# Nanobody designs against a Saprospiraceae single-stranded DNA-binding protein

Target sequence: MKNLFNTVQLIGHLGQKPEIFTLETGRMVARVSLATNEQYYSSSGEKVNNTSWHNLVAWDKKANFLEKYFAKGNRVLVHGRIATRQYEDKNGIKRNVTEVIVSDLMKFDKSEV

Starting nanobody: QVKLQESGGGLVQPGGSLRLSCASSVPVSSIVSMGWYRQAPGKQRELVAGIDRDGDTKYADSVKGRFTISRDDAKNTVFLQMNSLTTEDTAVYYCNALLWRGTSLEKYWGQGTQVTVSS

Backbone model:
Amino acid sequence: MKNLFNTVQLIGHLGQKPEIFTLETGRMVARVSLATNEQYYSSSGEKVNNTSWHNLVAWDKKANFLEKYFAKGNRVLVHGRIATRQYEDKNGIKRNVTEVIVSDLMKFDKSEV
Amino acid sequence: QVKLQESGGGLVQPGGSLRLSCASSVPVSSIVSMGWYRQAPGKQRELVAGIDRDGDTKYADSVKGRFTISRDDAKNTVFLQMNSLTTEDTAVYYCNALLWRGTSLEKYWGQGTQVTVSS
Repeated sequence: MKNLFNTVQLIGHLGQKPEIFTLETGRMVARVSLATNEQYYSSSGEKVNNTSWHNLVAWDKKANFLEKYFAKGNRVLVHGRIATRQYEDKNGIKRNVTEVIVSDLMKFDKSEV
Repeated sequence: QVKLQESGGGLVQPGGSLRLSCASSVPVSSIVSMGWYRQAPGKQRELVAGIDRDGDTKYADSVKGRFTISRDDAKNTVFLQMNSLTTEDTAVYYCNALLWRGTSLEKYWGQGTQVTVSS
């Protein structure tokens, strides 16, 4: 059964070359940031651009695909799920981080209006 | 700071068994994978066994069938059960963890515990 309770689609630009790690089990994981842009008008009528940054995590075949074929600035479509995890910073304060776990990923080209 | 603490090493006769433990000072939810490595004198450190958060495991060919890695998430501890030990298993055994630190993945190592297999 597909995870219909937790799904997201994002279209944006990669912020850097994907970073790859290999686990002790031989599995691969990739990390990269994705910028999405939105425009709206302020109360004064001025056009405002807002950029949101998303943390992408990809596993196994998707990690290898990201490492091999993607680079900083590529425009991509991402389908995945949102995950939140905690970590403790150096001061002992618990912090939350939200990630998109990639299920599908494609690079845009001019034929995909 | 992130700390990994190994225990359970020692002297054992060939054919004997030992169980190594590695306790983590951080929550299991931050741990992507953990493993055991070993380094004999004059040799390079080698992977012995690994386990990830999904429970998938990997073993070096030299220890398959004799060693078992397992995890107790409630105690943030990984174990290495070592059976049918031979003198070739003599080494310092190191615990390793791949952990989330913010948005980055970082590797951490324990101090090591000596395992000596001799008559």

The site is mostly strands of the target, with Glu24, Thr25 and Lys90 in loops. Initially, the binder's CDR1 lies against target Leu23, its CDR2 meets Thr25 and Arg27, and its CDR3 reaches Phe21, Arg31 and Arg85. Several binder side chains surround target Glu24.

All structures and binding effects here come from computation, not experiment. Numbering is sequential along each chain, with no antibody scheme. Replacements are made in the binder, on the incumbent (the best design so far).

## Ser33 to Asp

Relative to the incumbent, Ser33 to Asp in CDR1 weakens the predicted association. Serine hydrogen-bonds to target Glu24. Aspartate bonds to its backbone but brings a like charge close, so repulsion probably explains the loss. Ser33 stays.

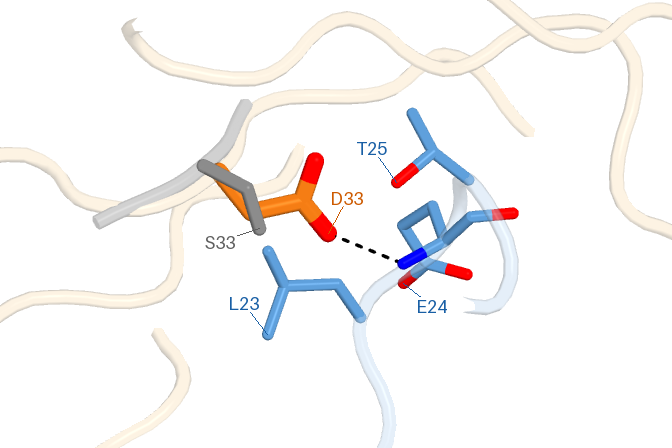
Ser33 to Asp near target Leu23, Glu24 and Thr25, with the old side chain gray, the new one orange and the target blue. In every panel, a dashed line is a polar contact in that particular model; a bond that most other predictions lack is treated as absent in the text.

## Arg101 to Gln

The Arg101 to Gln variant is predicted to bind better. This CDR3 arginine only grazes target Glu88 and Asp89, whereas the shorter, neutral glutamine hydrogen-bonds to the Glu88 backbone. Binder Thr103 also gains a hydrogen bond to target Arg31. These bonds plausibly explain the gain, and this design becomes the incumbent.

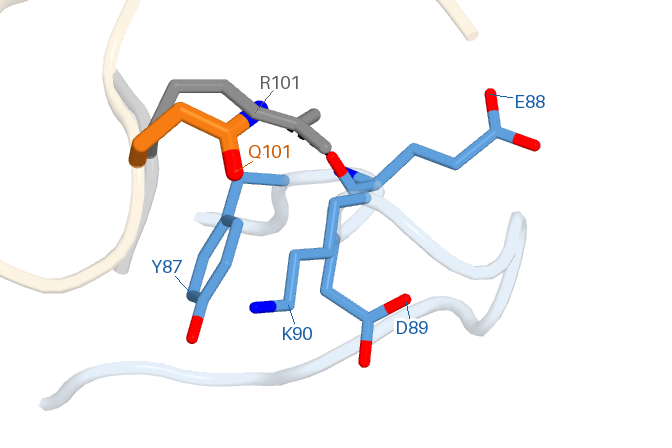
Arg101 to Gln beside target Tyr87, Glu88, Asp89 and Lys90.

## Asp52 to Thr, Asp54 to Glu

With Asp52 to Thr and Asp54 to Glu in CDR2, the modelled complex is far less stable. Glu54 keeps the salt bridge to target Arg27, but Thr52 loses the hydrogen bond to target Thr25. Binder Ser33 and Asn96 also lose theirs to target Glu24. Neither replacement can be blamed alone, and both are dropped.

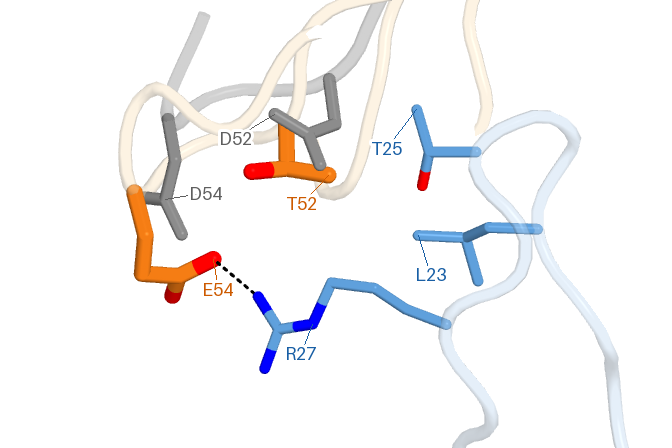
Asp52 to Thr and Asp54 to Glu near target Leu23, Thr25 and Arg27.

## Thr57 to Ile

Thr57 to Ile is flagged as making little difference to predicted affinity. Either side chain at this CDR2 position just brushes target Thr25, so added hydrophobicity seems to have little to act on. The incumbent stands.

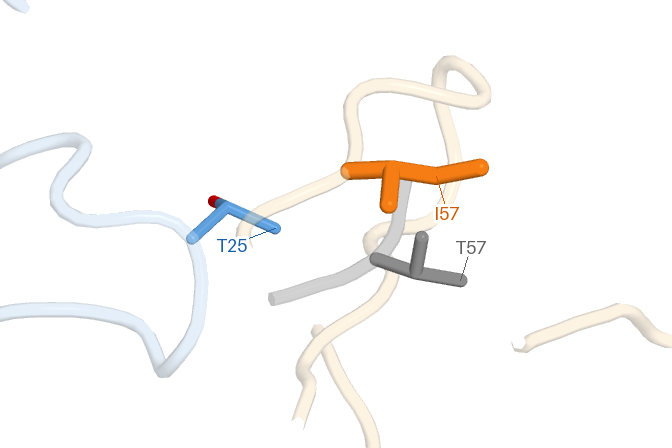
Thr57 to Ile beside target Thr25.

## Asp52 to Tyr

Asp52 to Tyr greatly weakens the computed association and is discarded. Aspartate rests against target Thr25 and hydrogen-bonds to it. The variant cannot be placed reliably, but a bulky, neutral ring may fit poorly here, near the positive target Arg27.

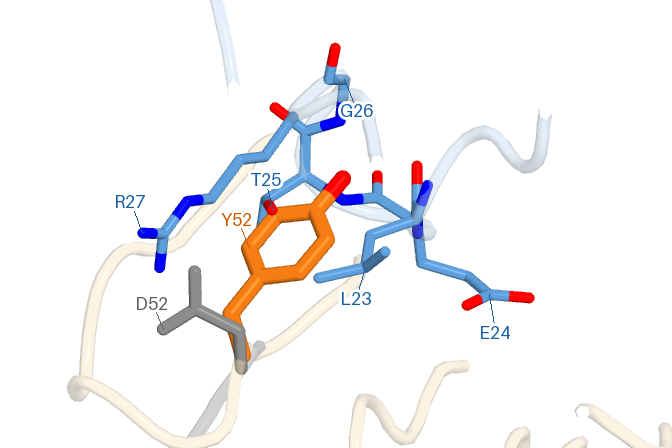
Asp52 to Tyr, laid onto the incumbent's pose, near target Leu23 through Arg27.

## Leu98 to Ile

The Leu98 to Ile variant is expected to bind about as well as the incumbent. In CDR3, isoleucine keeps leucine's contact with target Leu23 and adds Phe21 and Glu24. Lost hydrogen bonds from binder Ser33 and Asp52 may offset this. Leu98 stays.

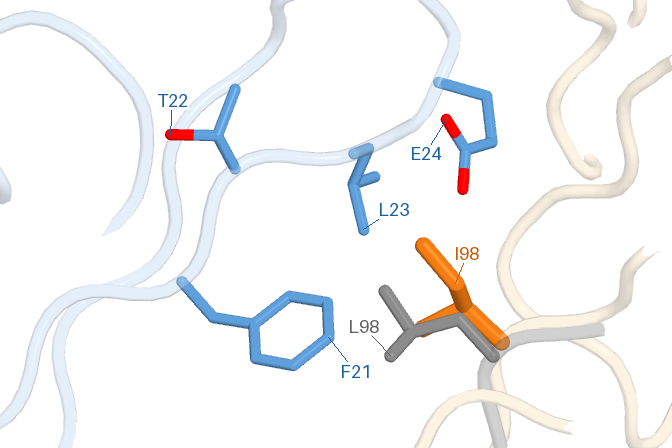
Leu98 to Ile beside target Phe21, Leu23 and Glu24.

## Asp54 to Leu, Leu105 to Phe

Given Asp54 to Leu and Leu105 to Phe, the predicted complex is much less stable. Leu54 touches target Arg27 but cannot form aspartate's salt bridge. In CDR3, Phe105 spreads from target Phe21 onto Val29 and Arg31, while binder Gly102 and Thr103 lose hydrogen bonds to target Arg85 and Arg31. Either change could be responsible, and neither is kept.

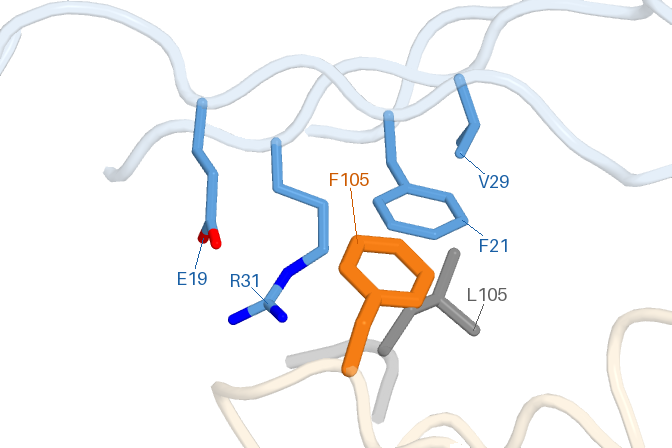
Leu105 to Phe near target Phe21, Val29 and Arg31.

## Asp56 to Tyr, Asn96 to Tyr, Leu98 to Ile

Asp56 to Tyr, Asn96 to Tyr and Leu98 to Ile together flag a predicted affinity gain. In CDR2, Asp56 hardly reaches the target, whereas Tyr56 lies against target Arg27, whose flat charged group suits an aromatic neighbor. In CDR3, Tyr96 trades a hydrogen bond to target Glu24 for packing, and Ile98 spans target Phe21 and Leu23.

Since Ile98 alone changed little, the tyrosines or the combination probably supply the gain, despite binder Ser33 losing its bonds to target Glu24. All three enter the incumbent.

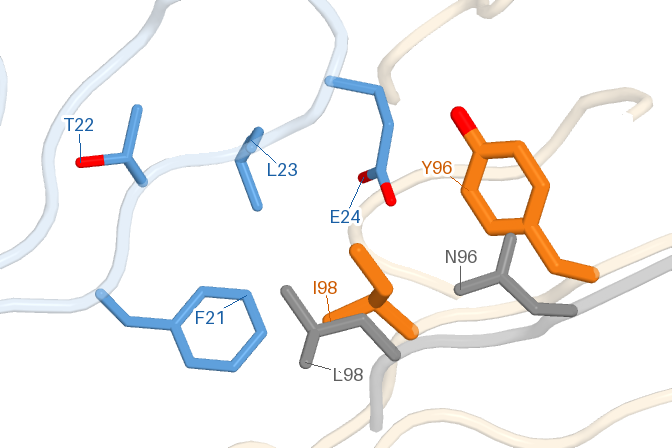
Leu98 to Ile and Asn96 to Tyr near target Phe21, Leu23 and Glu24.

## Gly50 to Pro, Gly102 to Glu, Leu105 to Arg

Gly50 to Pro, Gly102 to Glu and Leu105 to Arg sharply weaken the modelled association. Pro50 in CDR2 settles against target Glu24 and Thr25. Glu102 touches target Tyr87 but loses glycine's backbone bond to Arg85, and Arg105 keeps target Phe21 but loses Val29. Binder Ile98 also leaves target Phe21 and Leu23, suggesting a displaced CDR3. None is retained.

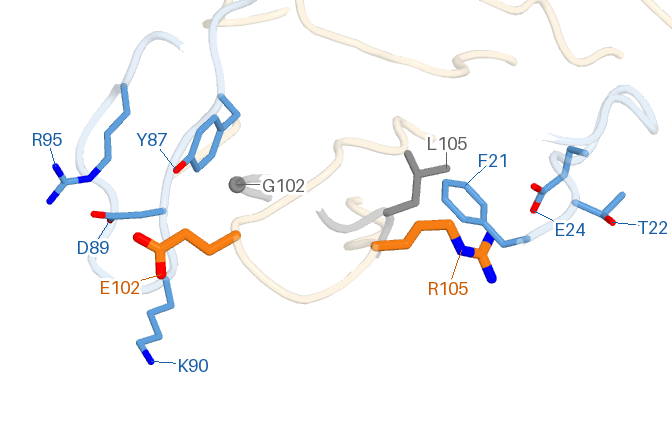
Gly102 to Glu and Leu105 to Arg near target Phe21, Glu24, Tyr87 and Asp89.

## Asp52 to Glu, Tyr56 to Leu, Tyr108 to Phe

The variant with Asp52 to Glu, Tyr56 to Leu and Tyr108 to Phe is predicted to bind about equally well. Glu52 preserves the incumbent's salt bridge to target Arg27 and hydrogen-bonds to Thr25. Leu56 still covers target Arg27, and Phe108 in CDR3 gives up only a glancing contact with target Lys90. Conserved charge and packing may explain the tie. The incumbent remains.

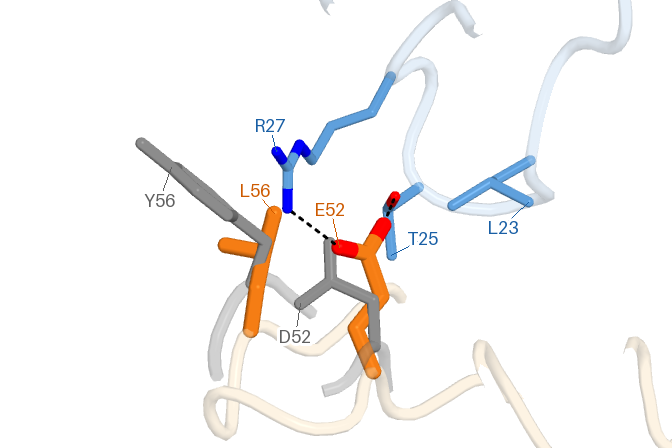
Asp52 to Glu and Tyr56 to Leu beside target Leu23, Thr25 and Arg27.

## Asp54 to Ser, Trp100 to Asp

If the binder acquires Asp54 to Ser and Trp100 to Asp, the complex is expected to be far less stable. Ser54 swaps the salt bridge to target Arg27 for a hydrogen bond. In CDR3, Trp100 covers target Val29, Arg31, Val57 and Arg85. Asp100 forms salt bridges with those arginines, but abandons the valines and approaches the like-charged target Glu99. The new bridges apparently cannot offset the combined losses, and the design is dropped.

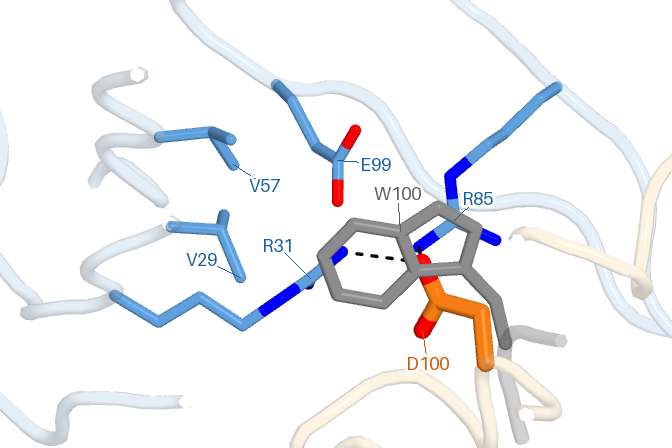
Trp100 to Asp among target Val29, Arg31, Val57, Arg85 and Glu99.

## Arg53 to Lys

Arg53 to Lys is flagged as roughly neutral for computed affinity. The CDR2 position stays positive, and neither side chain makes lasting contact with the target, which fits the tie. Arg53 stays.

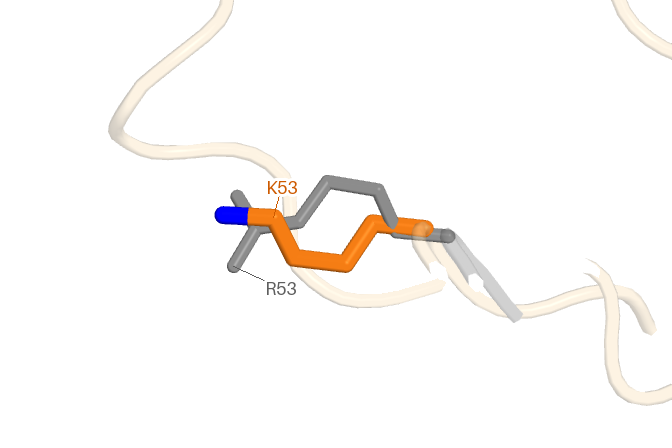
Arg53 to Lys, with no target residue close enough to draw.

## Asp52 to Ala, Gly102 to Gln, Leu105 to Met

Against the incumbent, Asp52 to Ala, Gly102 to Gln and Leu105 to Met greatly weaken the predicted association. Alanine cannot bridge to target Arg27, and the other replacements alter positions that meet target Arg85, Phe21 and Val29. No trustworthy pose emerges, so contacts cannot show the cause. All are discarded.

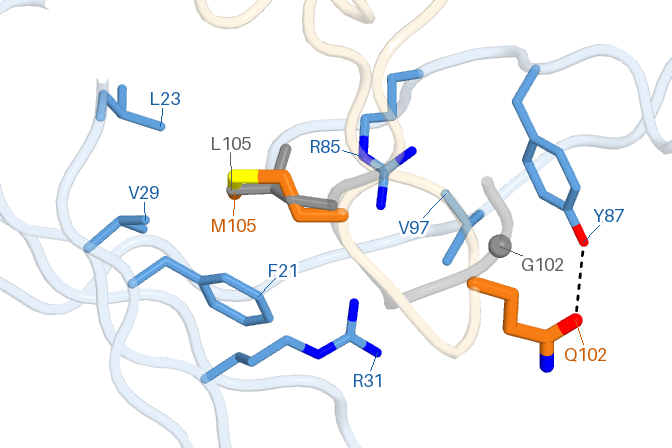
Gly102 to Gln and Leu105 to Met near target Phe21, Val29, Arg85 and Tyr87.

## Gly102 to Ser, Leu105 to Ile, Tyr108 to Pro

The variant carrying Gly102 to Ser, Leu105 to Ile and Tyr108 to Pro binds much worse in the prediction. Ser102 shifts its backbone bond from target Arg85 to Arg31, which binder Thr103 releases. Ile105 keeps target Phe21 but trades Val29 for Arg31, and Pro108 loses touch with the target. CDR3 appears to sit differently, with no single cause isolated. The incumbent holds.

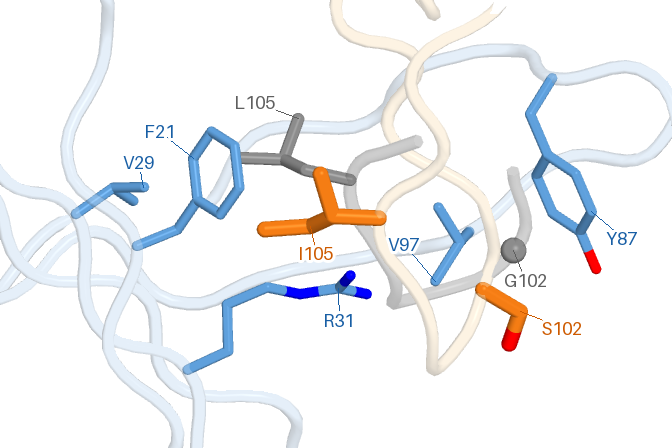
Leu105 to Ile and Gly102 to Ser near target Phe21, Arg31 and Tyr87.

## Ser33 to Leu, Gly102 to Phe

With Ser33 to Leu and Gly102 to Phe, the computed complex is more stable. Phe102 preserves the backbone bond to target Arg85 and lays its ring against Tyr87 and Val97. Leu33 only skims target Leu23, which serine rested against, while binder Pro27 gains contact with target Gln86, Tyr87 and Lys94. The new hydrophobic packing is a plausible cause, though neither replacement is tested alone. Both join the incumbent.

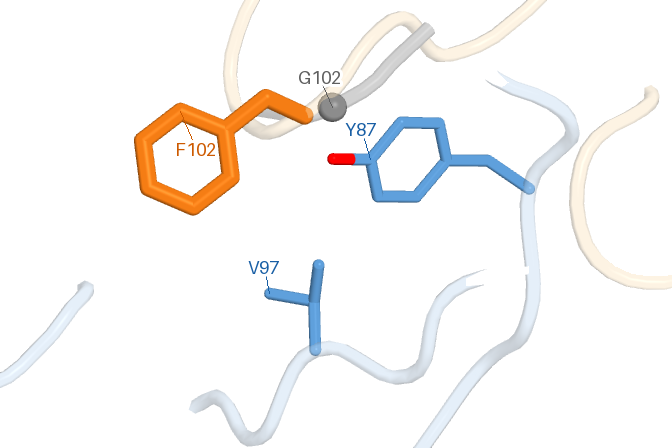
Gly102 to Phe beside target Tyr87 and Val97.

## Asp54 to Asn, Phe102 to Met, Leu105 to Phe

Asp54 to Asn, Phe102 to Met and Leu105 to Phe flag a large predicted affinity loss. They remove a charge facing target Arg27 and the ring against Tyr87 and Val97, and add bulk by Phe21. The pose is too uncertain to separate these effects, and none is kept.

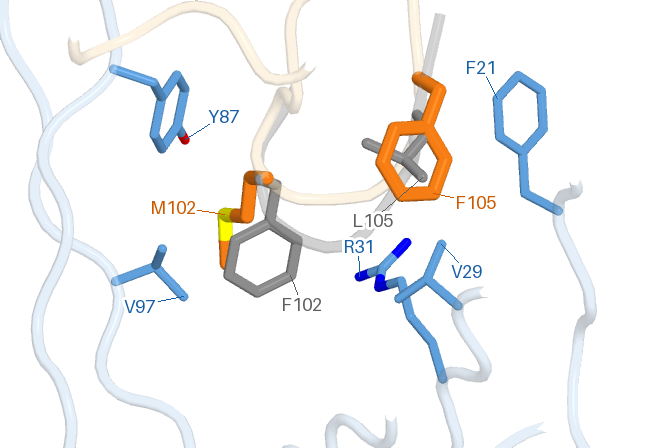
Phe102 to Met and Leu105 to Phe near target Phe21, Arg31, Tyr87 and Val97.

## The final design

Best overall sequence: QVKLQESGGGLVQPGGSLRLSCASSVPVSSIVLMGWYRQAPGKQRELVAGIDRDGYTKYADSVKGRFTISRDDAKNTVFLQMNSLTTEDTAVYYCYAILWQFTSLEKYWGQGTQVTVSS

It carries Ser33 to Leu, Asp56 to Tyr, Asn96 to Tyr, Leu98 to Ile, Arg101 to Gln and Gly102 to Phe. It is predicted to bind far better than the start, with a confidently modelled interface.

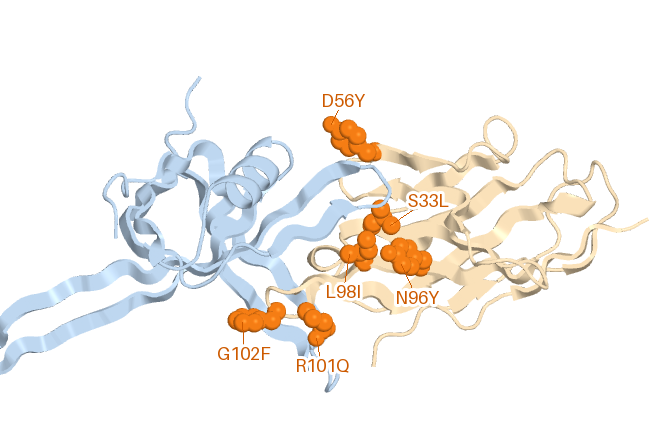
The final complex, target pale blue and binder pale orange, with side chains that differ from the start as orange spheres.

## What this target wants

In CDR2, the predictions favor acids facing target Thr25 and Arg27: aspartate or glutamate at binder position 52 and aspartate at 54, with tyrosine or leucine at 56 for packing. Around target Glu24, they favor neutral partners such as binder Tyr37 and Tyr96.

In CDR3, they favor hydrophobic Ile98 and Leu105 against target Phe21, Trp100 over target Val57 and Arg85, and Phe102 against target Tyr87 and Val97. Polar Gln101 suits the target's Glu88 backbone, and the loop's own backbone bonds to target Arg31 and Arg85 appear worth preserving.

The predictions argue against an acid at binder position 33 or a neutral residue at 52. Every design replacing Asp54, Trp100 or Leu105, or putting a non-aromatic replacement at 102, fares far worse, though always alongside other changes. The replacements tried at peripheral positions 53 and 57 offer little.